Biochemist: The target is a dTDP-4-dehydrorhamnose 3,5-epimerase from Hyphomonadaceae, and the design is a 64-residue minibinder.

Target sequence: MEIEHLDLPGLMLVTPRVFEDGRGSFSEMFNEREFQRRTGVDFRVVQVNRSVSAQINTIRGLHAQMPPDAQAKLLRVEHGRILDCVVDIRRGSPTYLGSVTIELSDEDDTQLFVPKGFLHGFRTMEPNTRVIYKVDAHYSPQTERSVRFDDADLGCDWQLVGGEELHLSDKDRDGMAFTDLDNAFAYQPVRM

Starting binder: MEERTFTTPSGETRPFEVAPLSRNGRNGDLYFRFPGGDPTPEQLAAAYEEVARLREEDRRARRR

Co-folded model of the target and the binder:
């Protein structure tokens, strides 16, 4: 398991080892004990989700669940390609409202770990893109929030050149402005 | 990857590797690794302080 830290505290790339032989390959895509040992993060998966987006330029997000149902996420592209955006919304964070935009694809087994207290979304860059993500809290419609993917205050760079046809759910299309979000996240330096 | 160092509040100096998050990422986004073994929480915090310094240097270099 290889760990690469991104410049928002707690945001990480997680790359499994691949063991090859004459039959093909084996990899431990996630090992909870090894992850805790390597990072100090207690990530206990309770739900695994799959999204399948038929069309290129499908946008999902930006999403977060508020406390007490906050989610950390570990996500991977099983097929296709995405541009993933995360925004640090932990009040008092040294990187508050800082964002990272990163390309992920099926070309490797690299996974993105998104801590609690981040808005998350992605734009698909290929048809039939398939994303698998593990979460440590169950879906909670009472605490789920959808913020506009193109919110002027958040700095997500979706790399749109103009004229693209975007595909969003009604919920995401009608997402709130960040300034209207009942943001309950606070930064905890010991627990990034 | 570029080799950098950080110094903890206790005065310990340790190397780590830093690179731009270069593909379709924004300028100024960085990633970093600890080839000498997993950092303690104090060491990780000191590394983030160094990354913040690098990010500020990059931001200043872009202002005209």
């Amino acid at each position: 398991m290889e760990i690469e830290h991104l410049d928002l505290p707690g945001l990480m790339l997680v790359t499994p080892r691949v063991f090859e032989d004459g039959r093909g390959s084996f990899s431990e895509m996630f090992n909870e004990r090894e992850f805790q040992r390597r990072t100090g993060v207690d990530f206990r998966v309770v739900q695994v989700n799959r999204s399948v987006s038929a069309q290129i330029n499908t946008i999902r997000g930006l999403h977060a669940q508020m406390p007490p149902d906050a989610q950390a996420k570990l996500l991977r592209v099983e097929h296709g390609r995405i541009l993933d955006c995360v925004v640090d919304i932990r009040r008092g964070s040294p990187t508050y409202l800082g964002s990272v935009t990163i390309e992920l694809s099926d070309e490797d087994d690299t996974q993105l770990f998104v801590p609690k207290g981040f808005l998350h979304g992605f734009r698909t860059m290929e048809p039939n893109t398939r994303v698998i993500y593990k979460v440590d809290a169950h879906y909670s419609p009472q605490t789920e929030r959808s913020v506009r993917f193109d919110d002027a205050d958040l700095g997500c760079d979706w790399q749109l050149v103009g004229g693209e046809e975007l595909h969003l759910s009604d919920k995401d299309r009608d997402g709130m402005a960040f300034t209207d979000l009942d943001n309950a996240f606070a930064y905890q330096p010991v627990r990034m | 990857m570029e080799e950098r160092t950080f110094t903890t509040p206790s005065g310990e100096t340790r190397p780590f590797e830093v690179a731009p998050l270069s593909r379709n990422g924004r300028n100024g986004d960085l990633y970093f690794r600890f080839p000498g073994g997993d950092p303690t929480p104090e060491q990780l915090a000191a590394a983030y302080e160094e990354v913040a310094r690098l990010r500020e240097e990059d931001r200043r270099a872009r202002r005209r």

How does it sit?

Structural biologist: The structures and outcomes here are all computed, and none rests on a binding measurement. The binder's third strand pairs with the target's N-terminal segment, L30 with target D7 and F32 with target H5. Binder F34 and L44 also touch H5, and Y48 lies over target D7 to P9. Binder R33, D38 and R55 form salt bridges with target E4, R38 and D7, respectively. This design is our first template, and each mutant is compared with the template of the moment.

Biochemist: Is the D38->E mutant predicted to bind more weakly or more strongly?

Structural biologist: More weakly, the prediction says. In the template, this loop aspartate rests against target R38 and pairs with its charge. Glutamate keeps the charge, yet the mutant has no reliable docked position, so aspartate's shorter reach may matter.

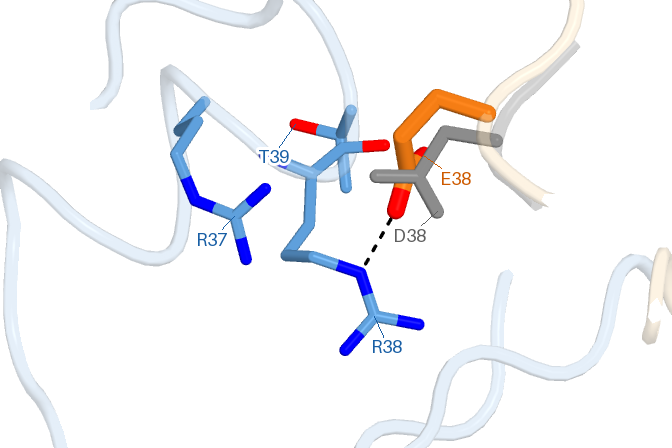
D38->E near target R37, R38 and T39, with the old side chain gray, the new one orange and target residues blue. Only one of the repeated predictions is pictured each time, with dashes for its possible hydrogen bonds; the discussion ignores those that don't recur across predictions.

Biochemist: Does L44->M improve the fit?

Structural biologist: No, predicted binding is far worse. Leucine reaches from the helix to target H5, and with methionine the complex becomes uncertain. A branched, less flexible side chain may fill that space better.

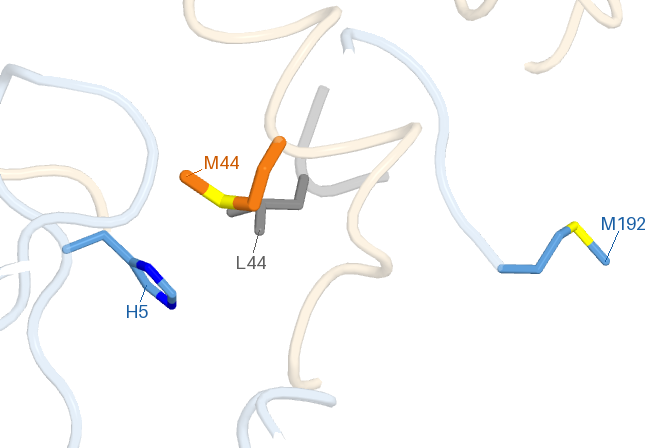
L44->M beside target H5 and M192.

Biochemist: What does R55->E do to complex formation?

Structural biologist: It is predicted to be strongly disfavoured. The helix arginine bridges to target D7, and the mutant finds no convincing placement. Putting an acid opposite an acid presumably turns attraction into repulsion.

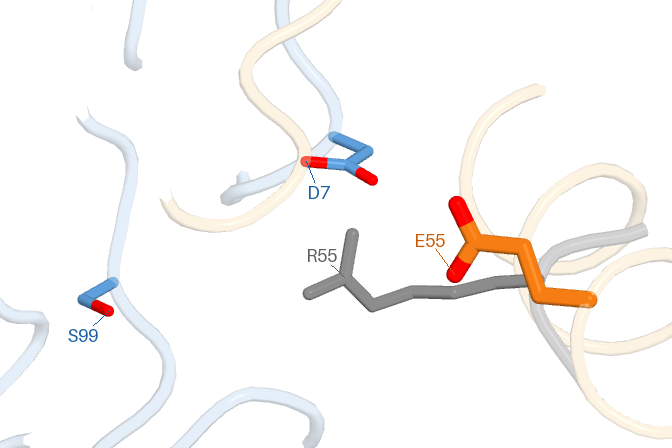
R55->E near target D7 and S99, with the mutant laid onto the template's pose.

Biochemist: Is predicted binding weaker or stronger with F32->Y?

Structural biologist: Weaker, most likely. Tyrosine keeps this strand position's backbone pairing and side-chain contact with target H5, while also touching L6 and D7 and hydrogen bonding to D7. Those gains don't explain the result, though taking a hydroxyl out of water can cost more than a new bond repays.

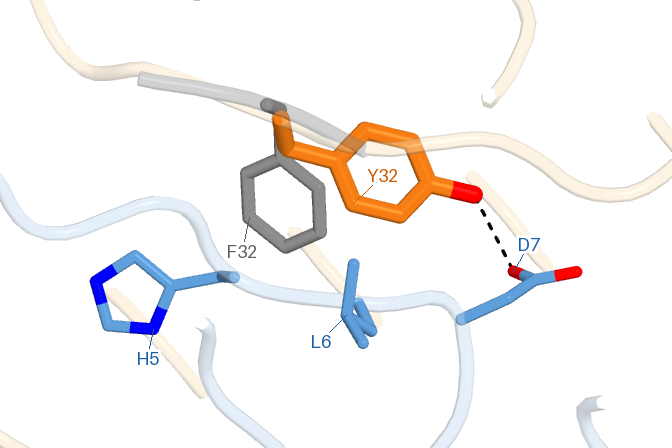
F32->Y with target H5, L6 and D7.

Biochemist: Does R33->A make the surfaces more complementary?

Structural biologist: No, binding is expected to fall sharply. The strand arginine lies along target E4 and forms a salt bridge with it. Alanine has neither the length nor the charge, which may be why no dependable complex emerges.

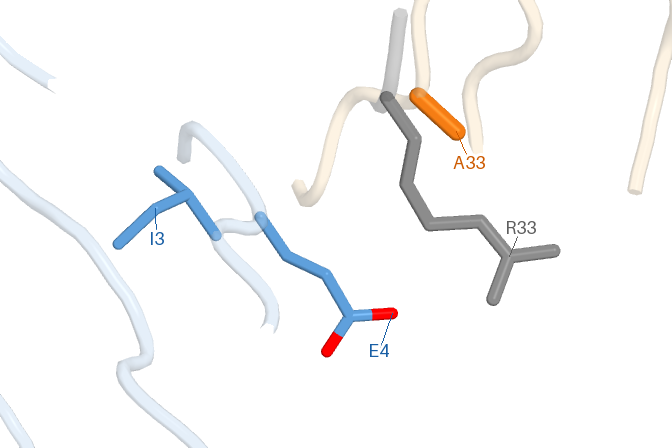
R33->A near target I3 and E4, with the mutant placed on the template's pose.

Biochemist: How should R33->E affect association?

Structural biologist: It is predicted to be heavily disfavoured, again without a trustworthy docking. Glutamate offers more length than alanine but would face target E4 with a like charge. Together, the two mutants suggest that arginine's positive charge matters here.

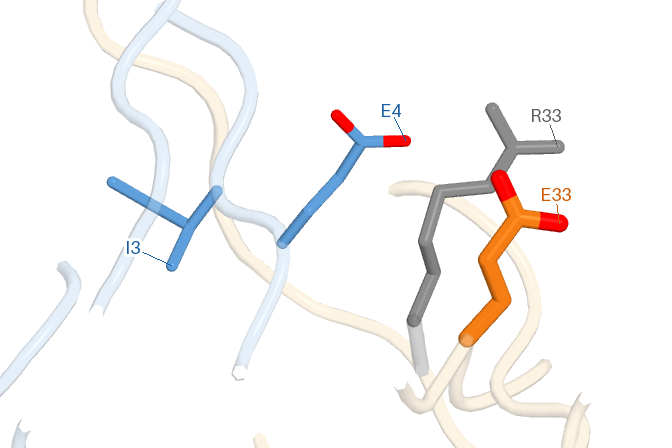
R33->E near target I3 and E4, with the mutant overlaid on the template's pose.

Biochemist: Would F32->H be expected to loosen or tighten binding?

Structural biologist: Loosen it greatly, by prediction. The phenyl ring sits against target H5, whereas the histidine mutant cannot be placed with confidence. As with tyrosine, added polarity may suit this spot poorly.

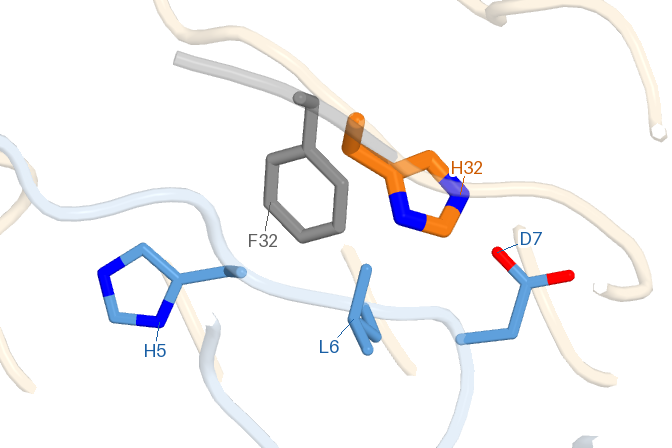
F32->H with target H5, L6 and D7.

Biochemist: Does G37->E improve the interface?

Structural biologist: Yes, predicted binding improves, and this mutant becomes the template. Neither residue makes a lasting target contact from this loop, although binder Y31 now touches target L6. Glutamate might restrict the loop's flexibility, but the contacts give no clear cause.

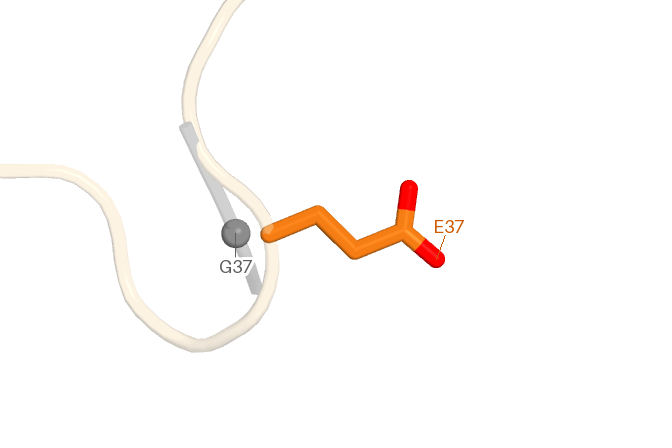
G37->E, with no target residue close enough to draw.

Biochemist: With E37 in place, what does F32->Y do to complex formation?

Structural biologist: It is predicted to be strongly disfavoured. Phenylalanine still pairs with and leans on target H5, but the tyrosine version now has no settled binding mode. The hydroxyl again seems unwelcome.

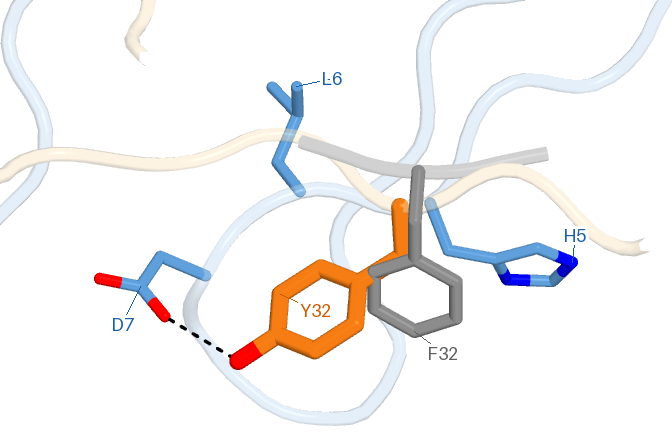
F32->Y beside target H5, L6 and D7.

Biochemist: Is P35->V predicted to be weaker or stronger than the template?

Structural biologist: Weaker, most likely. This loop position has no steady hold on the target with either residue, so the contacts don't account for the drop.

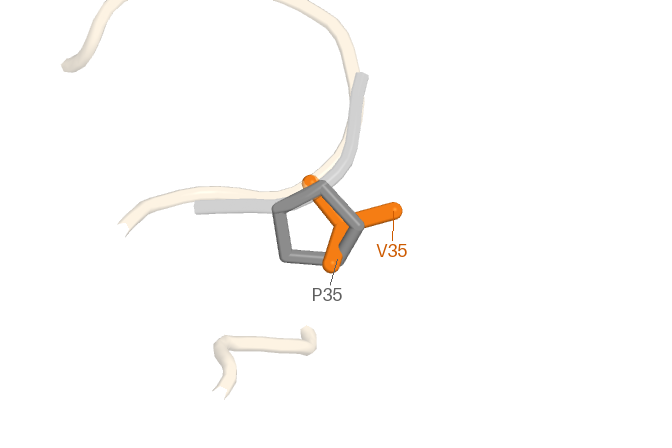
P35->V, with no target residue within drawing range.

Biochemist: Does N24->R give a better fit?

Structural biologist: No, predicted binding is about unchanged, so asparagine stays. In the template, this loop residue hydrogen bonds to the backbone of target T101, and its own backbone bonds to target Q159. Arginine instead touches target I102 and bonds to the backbone of E103, apparently an even trade.

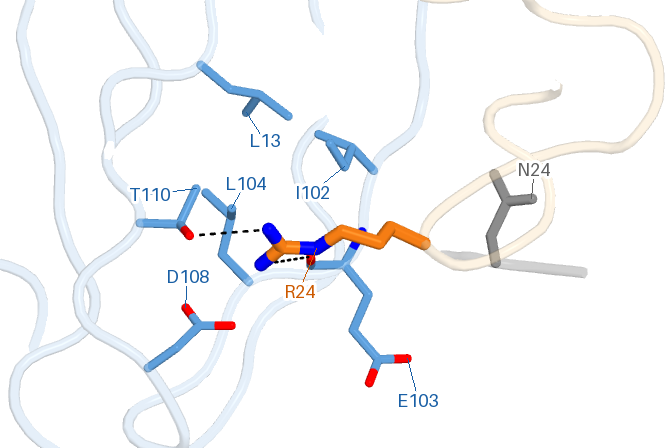
N24->R among target L13, I102, E103, L104, D108 and T110, with the old binder laid onto the new pose.

Biochemist: What is the forecast for F34->L?

Structural biologist: Complex formation is predicted to suffer badly. This phenylalanine, in the loop just past the strand, contacts target H5, and the leucine mutant has no well-defined docking. Since leucine is hydrophobic too, the ring's size or flat face probably matters.

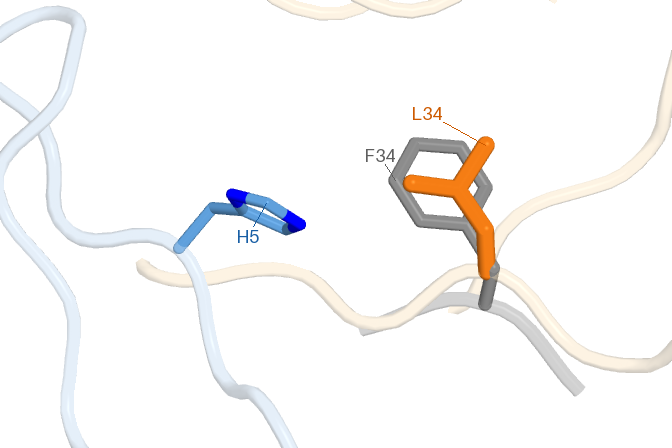
F34->L next to target H5.

Biochemist: Is the D29->Q mutant expected to bind more weakly or more strongly?

Structural biologist: More strongly, by prediction, and it becomes the template. The loop aspartate sits near target D7, another negative charge. Neutral glutamine hydrogen bonds to the backbone of target S99 and touches V100, so both relieved repulsion and new contacts may contribute.

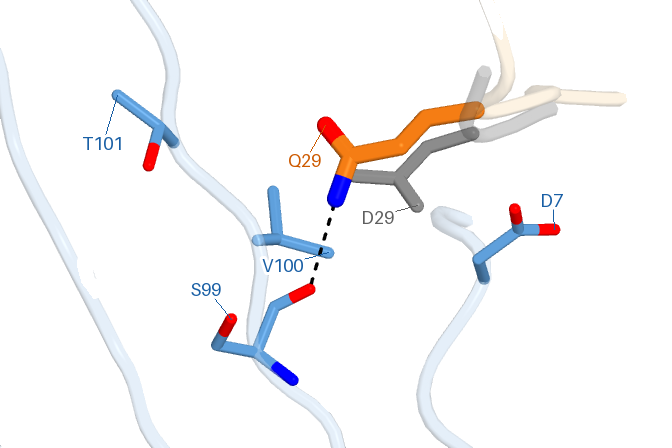
D29->Q with target D7, S99, V100 and T101.

Biochemist: Does F32->Y improve complementarity now that Q29 is present?

Structural biologist: No, modelled binding worsens. The contacts with target H5 survive, and binder R33 gains a salt bridge to target E2. But binder Y48 shifts toward target P94 and T95, losing its contact with L8 and its hydrogen bonds to the L6 and L8 backbone. Here the hydroxyl may disturb how the helix sits.

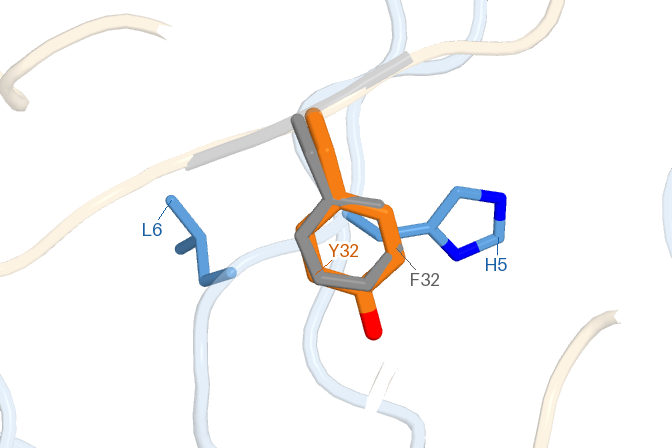
F32->Y alongside target H5 and L6.

Biochemist: How does P35->V affect association on this template?

Structural biologist: It is predicted to leave it about the same. Neither side chain engages the target. Binder R26 loses its contact with target Q159, at no evident cost, and proline stays.

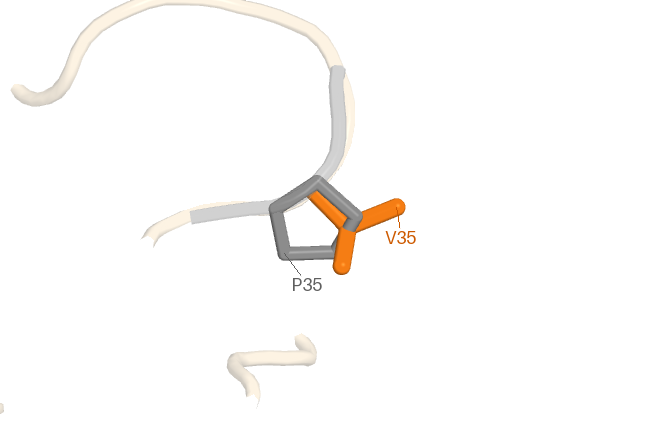
P35->V, with no target residue near enough to show.

Biochemist: Does A46->S make computed binding weaker or stronger?

Structural biologist: Probably neither, so the template stands. This helix position makes no steady target contact before or after, leaving the new hydroxyl little to add.

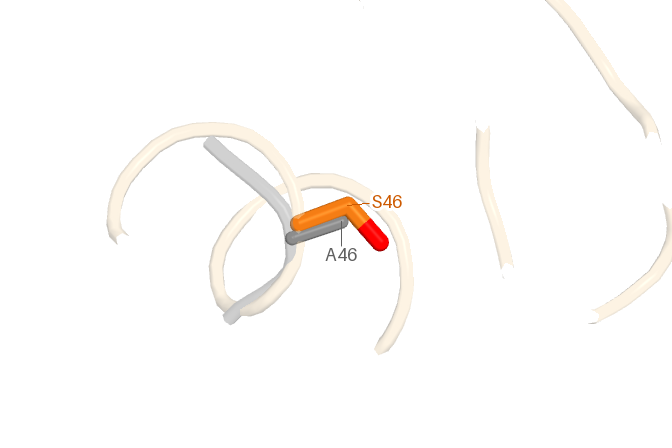
A46->S, with no target residue close enough to include.

Biochemist: Does Y31->R improve the match to the target?

Structural biologist: Yes, predicted binding improves, making this the template. Tyrosine lies against target E4 and L6, whereas arginine forms a salt bridge from the strand to E4, plausibly a better use of that acid. Elsewhere, binder M1 meets target E4, L21 meets target V100, and L30 regains its backbone pairing with target D7. Binder R23 lets go of target I102, D108 and T110, so more than the bridge changes.

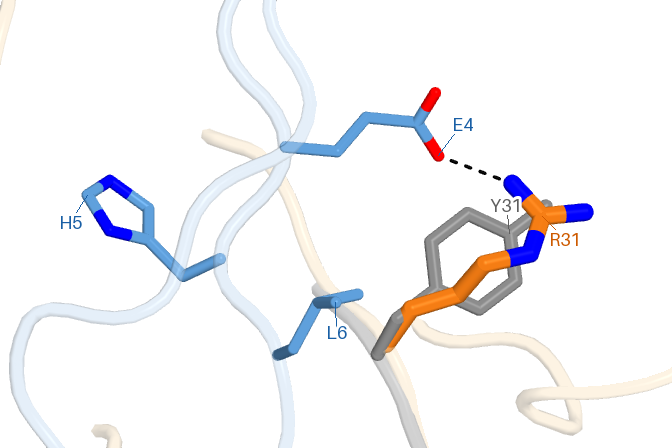
Y31->R with target E4, H5 and L6.

Biochemist: With R31 in place, what does P35->V do to complex formation?

Structural biologist: It is predicted to have essentially no effect. The loop position still makes no lasting contact with the target, and proline is kept.

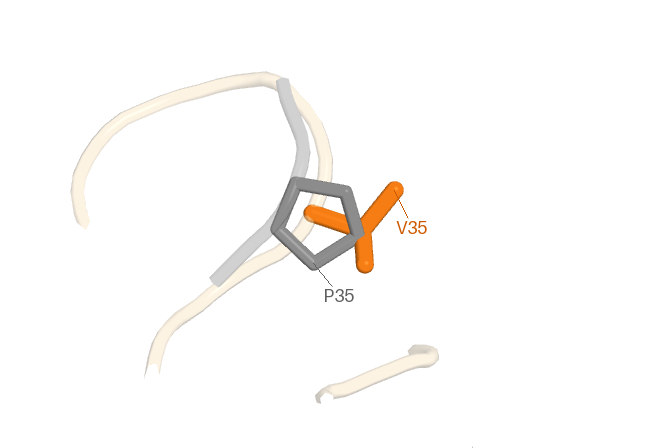
P35->V, with no target residue in range to draw.

Biochemist: Which design comes out best overall?

Structural biologist: The one carrying G37->E, D29->Q and Y31->R. It is predicted to bind far better than the start, with a confidently modelled interface.

Final binder: MEERTFTTPSGETRPFEVAPLSRNGRNGQLRFRFPGEDPTPEQLAAAYEEVARLREEDRRARRR

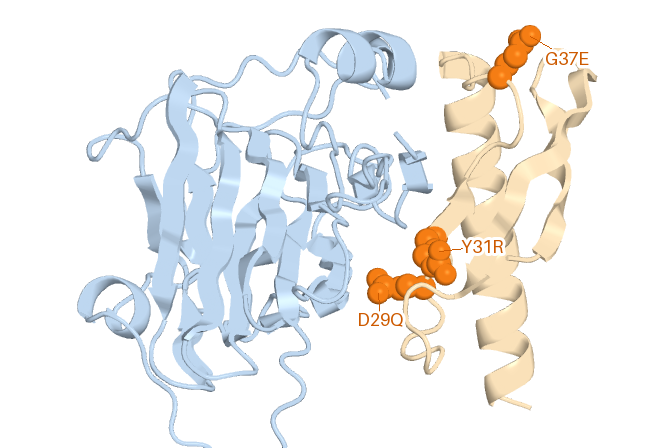
The whole final complex, with the target pale blue, the binder pale orange and side chains that differ from the start as orange spheres.

Biochemist: So what does this target want from a binder?

Structural biologist: The predictions favour a strand paired with target H5 and D7 through the backbone of binder F32 and L30. Around target H5, they favour phenylalanine at binder positions 32 and 34 and leucine at 44. Binder L21 covers target L6 and V100, and Y48 lies over D7 to P9 with hydrogen bonds to the target backbone, though neither position is tested by an edit.

The target's acids call for positive or neutral neighbours. Binder R31 bridges to target E4, with R33 resting against it, while R55 bridges to target D7, with neutral Q29 alongside. Target R38 is better met by aspartate than glutamate at binder position 38, and glutamate at 37 helps for unclear reasons.

The predictions argue against acids facing target E4 or D7, trimming binder R33 to alanine, and polar rings at position 32. They also warn against seemingly mild swaps around target H5, such as leucine at binder position 34 or methionine at 44.